Scientist: The target is a DNA-binding protein from Streptomyces: MASQHLRPGHLTAEQTRQVLGITAGALRQLVYRGQLTRSGGTERHPCYAVADVTALVFKRRERKVA

The starting antibody Fv, numbered sequentially along each chain, is: VH: QITLKESGPTLVKPTQTLTLTCTFSGFSLSTGGIAVSWIRQPPGKALEWLASIWSLDVKFYNPSLKSRLTVTKDTSKNQVVLTMTNMDPVDTATYYCARLDNLILDYWGQGTLVTVSS VL: DIQMTQSPSSLSTSVGDRVTITCRASQDIGRLLAWYQQKPGKAPKLLIYDASRLQSGVASRFSGSGSGTDFTFTISSLQPEDVATYFCQQLLTLEGTFGQGTKLEIK

The two are predicted to dock like this:
């Protein structure tokens, strides 16, 4: 397990996948398509802003609640 | 039917450790994007988030209370356990567990009042 | 830390009246805000997320608006069953700070 080096307001890729409920491949696809942008970390150990992840969750939730 | 219920002692003495169990049904922590959160509410005061736990043992704690809190899960029993050490009268509150679905607290337990008094 | 300040702290009004409650964040939180209703002796119930989106099963008389630091929650026509305390919550961070609540009563 990588040590918790996150600052408040950021998530690791693993944490992001858990929050979004998606696979690593799906996360890579979101990033590739520009729907989520790395906020820090490295290319091999990216992290993402909670605010960006939350906004994406709300966008996806809107589609489910039709 | 999604339900959550808190159980544990309702009276705790100062310095003791509080252990609360959240038993839930209608969902599983094996589901991605789902967590169980603990929130407390002192009488007449604002809600305060304590901790959250996801399926792969991803955990977050309120930084101001982190040294006193531990959250664990037993997925086979649909249970989450909160432990809070060194209880003090200011910790008297109603303690809730709630489902966190994609960062939204959509289903809550009824809560359990825990009184910390000698 | 993000502080959430609600106003008013309490409000007494009549059935059928329009109710407005505000919430101010100590920093820009975009639209990442939720509103909850808590009736006496009961757990909170989610009403609104993403500042203005109504949760499924919530009555249409409830609405929310705002972005950035200033947010408004509105009940278009107060009903007797709306007696409750209302809370906002910022969703920018995992701490999810709650406002202190607004107690709504009927005259």
């Amino acid at each position: 397990m990588a040590s918790q080096h996150l600052r408040p307001g950021h998530l690791t890729a693993e944490q992001t996948r858990q929050v979004l409920g998606i696979t690593a491949g799906a996360l890579r696809q979101l990033v590739y398509r520009g729907q989520l942008t790395r906020s820090g970390g490295t290319e091999r150990h990216p992290c993402y802003a909670v605010a960006d992840v939350t906004a994406l969750v709300f966008k996806r939730r809107e589609r489910k609640v039709a | 039917q999604i339900t959550l219920k808190e159980s544990g002692p309702t009276l705790v003495k100062p310095t003791q450790t509080l252990t609360l169990t959240c038993t839930f049904s209608g969902f599983s922590l094996s589901t991605g994007g789902i967590a169980v959160s603990w929130i407390r509410q002192p009488p007449g005061k604002a809600l305060e988030w304590l901790a959250s736990i996801w399926s792969l043992d991803v955990k977050f704690y309120n930084p101001s209370l982190k040294s006193r809190l531990t959250v664990t899960k037993d997925t086979s029993k649909n249970q989450v356990v909160l432990t809070m050490t060194n209880m003090d009268p200011v910790d008297t509150a109603t303690y809730y567990c709630a489902r966190l679905d994609n960062l939204i607290l959509d289903y809550w337990g009824q809560g359990t009042l825990v009184t910390v008094s000698s | 830390d993000i502080q959430m300040t609600q106003s008013p702290s309490s409000l007494s009004t009549s059935v059928g009246d329009r109710v407005t409650i505000t919430c101010r964040a100590s920093q820009d939180i975009g639209r990442l805000l939720a509103w909850y209703q808590q009736k006496p002796g009961k757990a909170p119930k989610l009403l609104i997320y993403d500042a203005s989106r109504l949760q499924s099963g919530v009555a249409s008389r409830f609405s929310g608006s705002g972005s950035g630091t200033d947010f408004t929650f509105t009940i278009s026509s107060l009903q007797p069953e709306d007696v409750a305390t209302y809370f906002c919550q910022q969703l920018l961070t995992l701490e999810g700070t709650f406002g202190q609540g607004t107690k709504l009563e009927i005259k």

All structures and binding effects here are model predictions, not experimental findings.

Take heavy G33N/L56K with light L92V. Heavy G33 hydrogen-bonds backbone to backbone with target Q18, heavy L56 rests against that glutamine, and light L92 meets target A51. Would these mutations compromise the hold?

Colleague: Unlikely; the predicted hold tightens, and this mutant becomes the template for further changes. Heavy N33 loses the bond and only grazes target Q18 through G21, but heavy K56 keeps its contact with Q18 and adds a backbone hydrogen bond. Light V92 still meets target A51. The new bond may help, though no mutation is isolated.

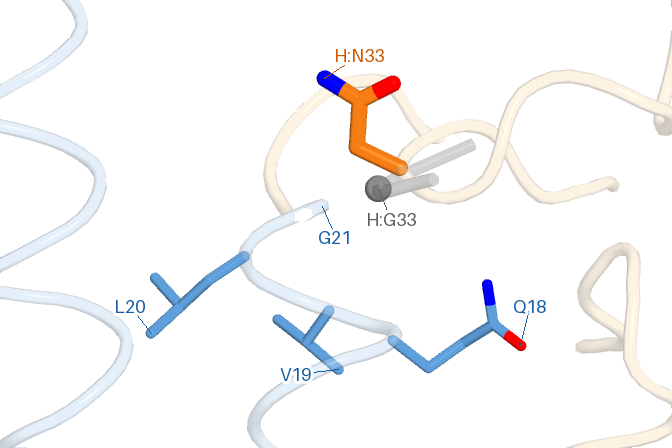
Heavy G33N beside target Q18, V19, L20 and G21, with the old residue gray, the new orange and the target blue. Throughout, dashed lines are the polar contacts of just the one model drawn; only those that persist from model to model count as bonds in the text.

Scientist: Heavy N102 lies against target V57, and light T93 skims target V50. Would heavy N102V with light T93L make binding worse or better?

Colleague: Worse, by prediction, so the template stays. No reliable pose emerges to explain why, although both mutations remove polar groups that could support their loops.

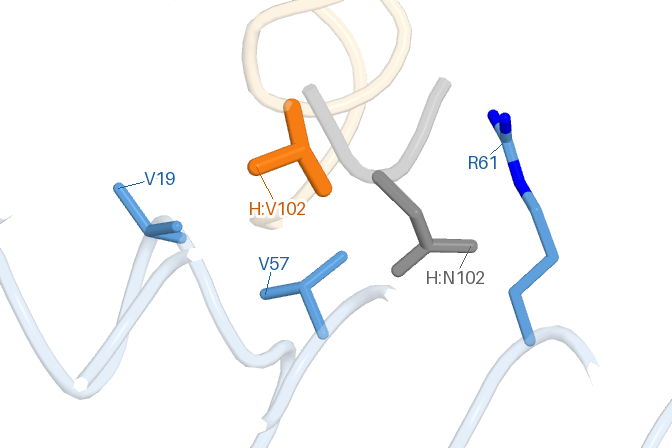
Heavy N102V with target V19, V57 and R61.

Scientist: Any benefit from heavy D101W with light L32S/R53Y? Heavy D101 grazes target R61, light L32 covers target A51, T54, A55 and F58, and light R53 forms a salt bridge with target E62.

Colleague: None; it's a predicted liability. The new contacts are uncertain, but serine offers less nonpolar surface than leucine, and tyrosine cannot replace arginine's charge.

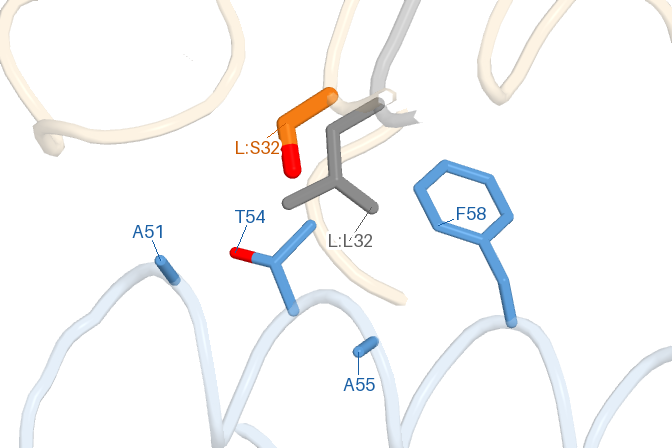
Light L32S with target A51, T54, A55 and F58.

Scientist: Would heavy S55L/L103Y with light R53H loosen the hold? Heavy S55 hydrogen-bonds to target Q18, heavy L103 sits against target V19, V53 and T54, and light R53 pairs with target E62.

Colleague: Yes, the predicted loss is large. Without a dependable pose, I can only suggest causes: a missing serine hydroxyl, a weakened charge pair, or tyrosine crowding a mostly nonpolar patch.

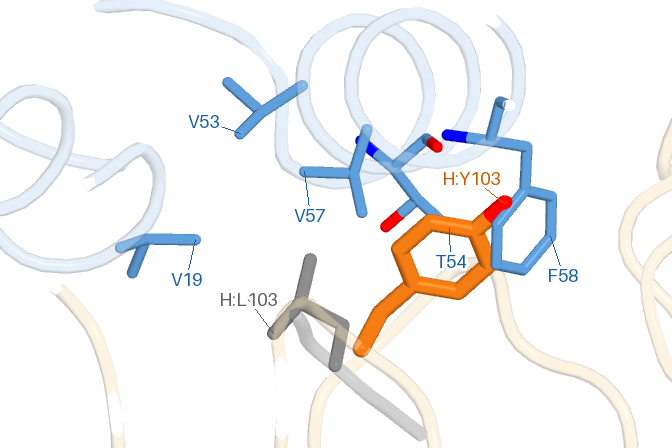
Heavy L103Y, laid onto the template's pose, with target V19, V53, T54, V57 and F58.

Scientist: Suppose heavy S55N replaces that same serine at target Q18, while light L94F replaces a leucine touching target V50. Better or worse?

Colleague: Neither; predicted binding is about the same, and the template stays. Heavy N55 only brushes target Q18, while light F94 reaches target L11 as well as V50. The ring's extra contact might offset the lost hydrogen bond.

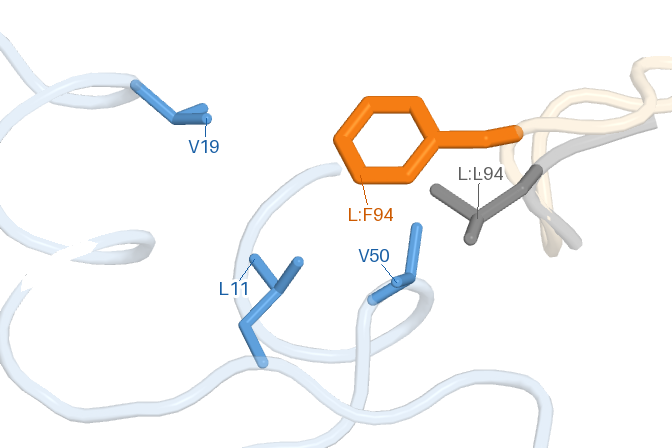
Light L94F with target L11, V19 and V50.

Scientist: Heavy W54 lies across target Q18 and V19, and light V92 touches target A51. Any benefit from heavy W54Y with light V92L?

Colleague: Yes, a large predicted benefit, making this the template. Both residues keep those contacts, and light L92 adds a backbone hydrogen bond to target T54. Heavy S55 gains one to target Q18, while heavy N33 and V58 settle against target G21 and E14, respectively. Some packing on target A51, V57 and F58 is lost elsewhere. Perhaps the smaller ring seats its loop better, but the two effects aren't separated.

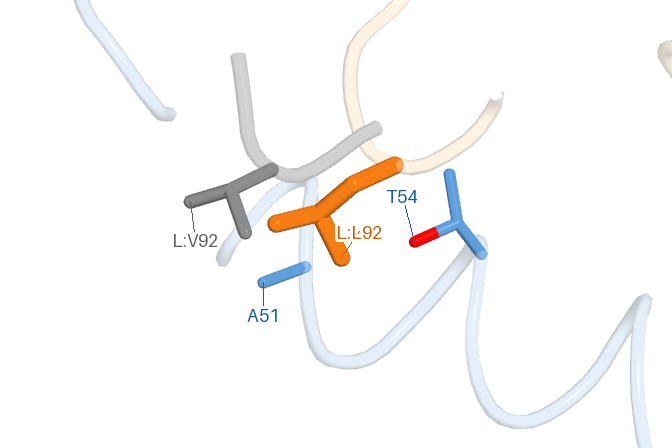
Light V92L with target A51 and T54.

Scientist: Would heavy K56Y/V58L compromise the hold? Heavy K56 touches target Q18 and makes a backbone bond to it, and heavy V58 spans target E14, Q15 and Q18.

Colleague: Yes, severely, in the prediction. Heavy Y56 still touches target Q18, but the backbone bonds from heavy positions 55 and 56 disappear, and heavy L58 misses target E14. Bulkier residues may displace this loop, at a cost that regained packing elsewhere doesn't repay.

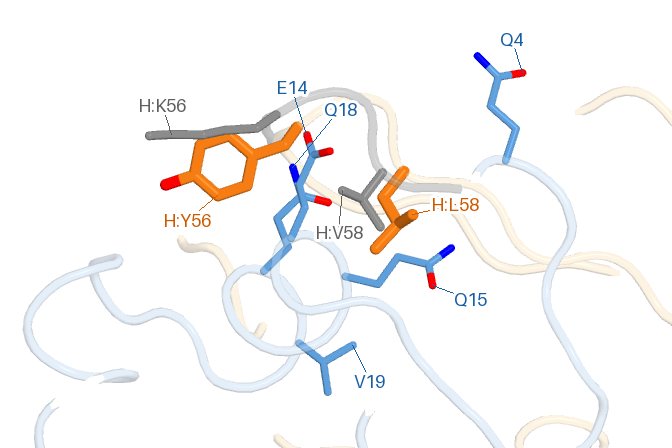
Heavy K56Y/V58L with target Q4, E14, Q15, Q18 and V19.

Scientist: Heavy Y61 has no steady target contact, while light L92 meets target A51 and bonds to target T54. Would heavy Y61D with light L92I bind better or worse?

Colleague: Far worse, as modelled. Heavy D61 makes no steady contact either. Light I92 keeps target A51 but loses its bond, and heavy S55 and N102 lose backbone bonds to target Q18 and R61, respectively. The tyrosine may support the antibody's own structure, though the isoleucine could also contribute.

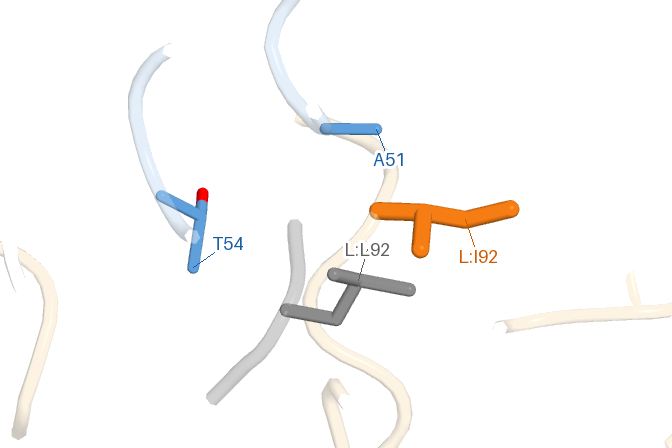
Light L92I with target A51 and T54.

Scientist: Any benefit from light R31K/L92V? Light R31 leans on target F58, and light L92 engages target A51 and T54.

Colleague: Yes, a predicted benefit, and this becomes the template. Light K31 still meets target F58, and light V92 retains both the packing and the backbone bond. Both side chains are smaller, but the unchanged contacts don't explain the gain.

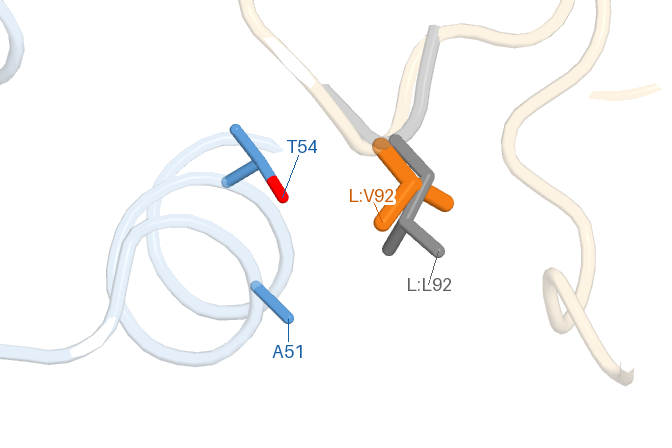
Light L92V with target A51 and T54.

Scientist: Would heavy Y54M with light V92N weaken the hold? The tyrosine covers target Q18 and V19, and the valine engages target A51 and T54.

Colleague: Yes, it's expected to weaken greatly. Heavy M54 keeps both neighbours, yet heavy S55 and K56 lose their backbone bonds to target Q18. Light N92 keeps its bond but leaves target A51. Flexible methionine may brace the loop poorly, and polar asparagine probably suits alanine's methyl group less well.

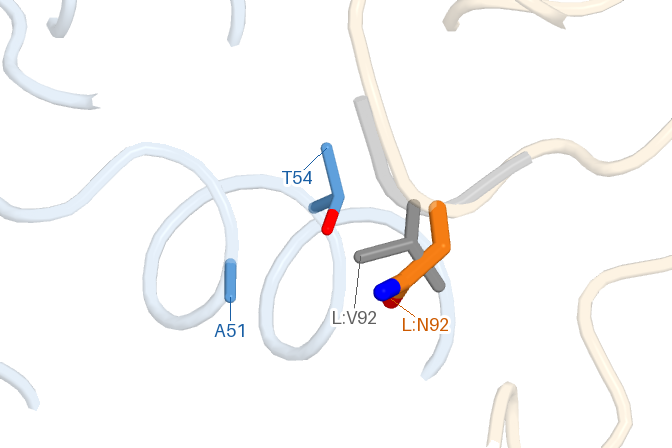
Light V92N with target A51 and T54.

Scientist: Heavy N33 rests on target G21, and heavy I104 on target R61. Would heavy N33S/I104W make binding worse or better?

Colleague: Much worse, by prediction, with no trustworthy pose. Serine may be too short to keep the contact, or tryptophan too bulky beside the target's helix.

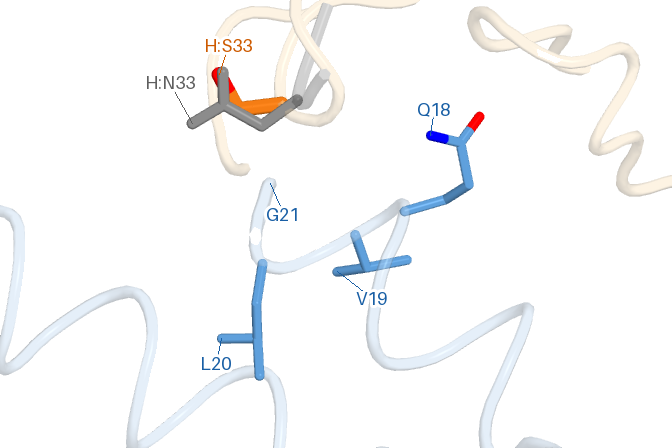
Heavy N33S, laid onto the template's pose, with target Q18, V19, L20 and G21.

Scientist: Any gain from heavy V58F with light K31R/V92F? Heavy V58 touches target E14, Q15 and Q18, light K31 touches target F58, and light V92 engages target A51 and T54.

Colleague: None; it's a major predicted liability. Heavy F58 loses target Q15, light R31 has no steady contact, and light F92 bonds to target A51's backbone instead of T54. Heavy S55 and K56 also lose their backbone bonds to target Q18. The two added rings may shift how the antibody sits.

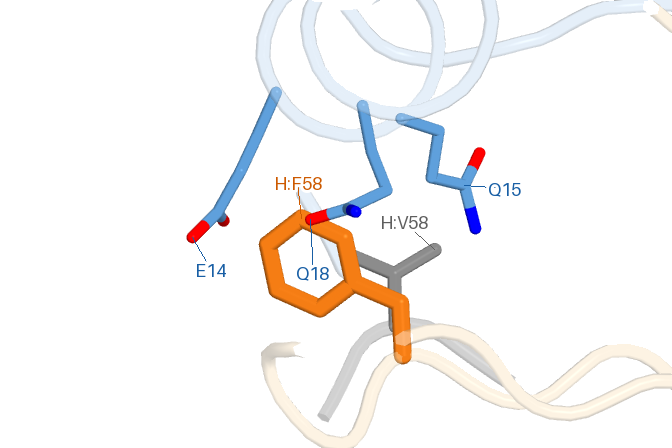
Heavy V58F with target E14, Q15 and Q18.

Scientist: Heavy V58H changes that same valine, and light D50Y replaces an aspartate that touches target F58 and forms a salt bridge with target R61. Would the pair compromise the hold?

Colleague: Yes, the computed hold is far weaker. The placement is unresolved, but tyrosine cannot supply the negative charge, and histidine may fit poorly where compact valine sits.

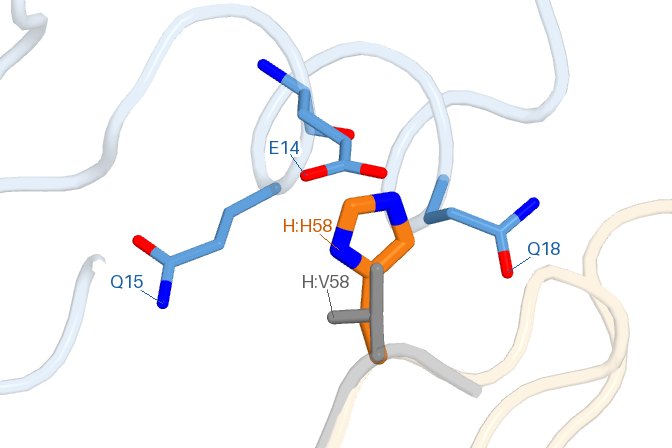
Heavy V58H, laid onto the template's pose, with target E14, Q15 and Q18.

Scientist: Better or worse with heavy Y54H and light L94V? Heavy Y54 covers target Q18 and V19, while light L94 now only skims target L11 and V50.

Colleague: Far worse, as predicted, and the new contacts can't be assigned. Histidine's smaller, more polar ring may cover that patch poorly, though shortening the leucine could matter too.

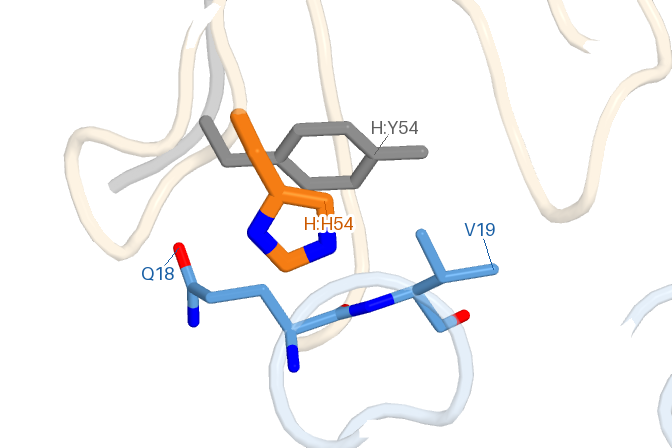
Heavy Y54H, laid onto the template's pose, with target Q18 and V19.

Scientist: Any benefit from heavy Y54W/K56Y? Both current residues touch target Q18, the lysine also making a backbone bond, and the tyrosine reaches target V19.

Colleague: None; predicted binding falls sharply, without a clear pose. Two larger aromatics may crowd the loop. Both mutants carrying heavy K56Y fare badly, but neither isolates it.

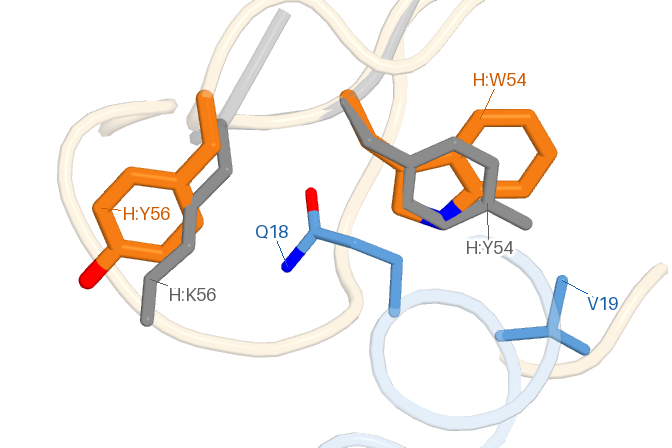
Heavy Y54W/K56Y, laid onto the template's pose, with target Q18 and V19.

Scientist: Would heavy N33G with light K31R/V92S loosen the hold? Heavy N33 meets target G21, light K31 meets target F58, and light V92 engages target A51 and T54.

Colleague: Yes, it's predicted to loosen. Heavy G33 and light S92 bond to the backbones of target Q18 and A51, respectively, while light R31 lacks a steady contact. Heavy S55 and K56 lose their backbone bonds to target Q18, as does heavy N102 to target R61. The new contacts apparently don't compensate.

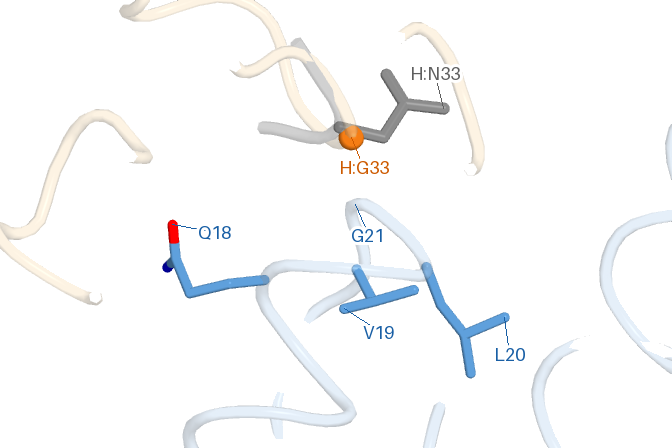
Heavy N33G with target Q18, V19, L20 and G21.

Scientist: Which design ranks best overall?

Colleague: The template carrying heavy G33N/W54Y/L56K and light R31K/L92V, which has a confidently modelled interface and is predicted to bind far better than the start: VH: QITLKESGPTLVKPTQTLTLTCTFSGFSLSTGNIAVSWIRQPPGKALEWLASIYSKDVKFYNPSLKSRLTVTKDTSKNQVVLTMTNMDPVDTATYYCARLDNLILDYWGQGTLVTVSS VL: DIQMTQSPSSLSTSVGDRVTITCRASQDIGKLLAWYQQKPGKAPKLLIYDASRLQSGVASRFSGSGSGTDFTFTISSLQPEDVATYFCQQLVTLEGTFGQGTKLEIK

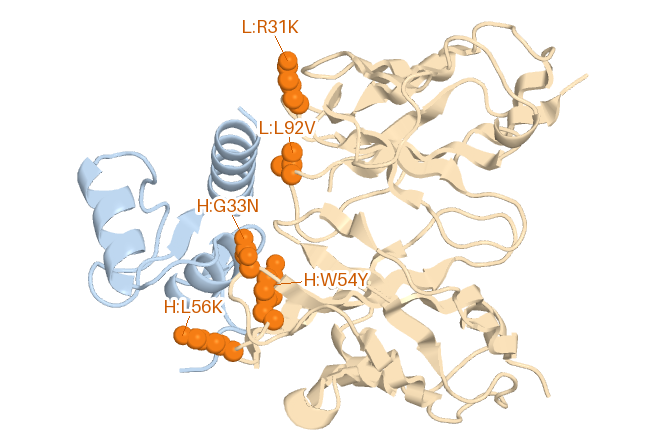
The whole final complex, with the target pale blue, the binder pale orange and side chains that differ from the start as orange spheres.

Scientist: So what does this target want from a binder?

Colleague: The predictions favor surrounding target Q18 with hydrogen bonds, here from heavy G32, S55 and K56. Nearby, they favor tyrosine at heavy 54, compact valine at heavy 58 and asparagine at heavy 33, with nonpolar heavy F60 and L103 against target V19.

Along the target's helix from A51 to R61, they favor a small nonpolar side chain at light 92, touching target A51 and allowing a backbone bond to T54. Light K31 and L32 offer aliphatic surface to target F58, while target R61 meets the negative charge of light D50, a backbone bond from heavy N102 and packing from heavy I104.

They disfavor mutants that add bulk at heavy 56, 58, 103 or 104, replace heavy Y54 or Y61, or remove light D50's charge. Because the mutations come in groups, each single-position preference remains an inference.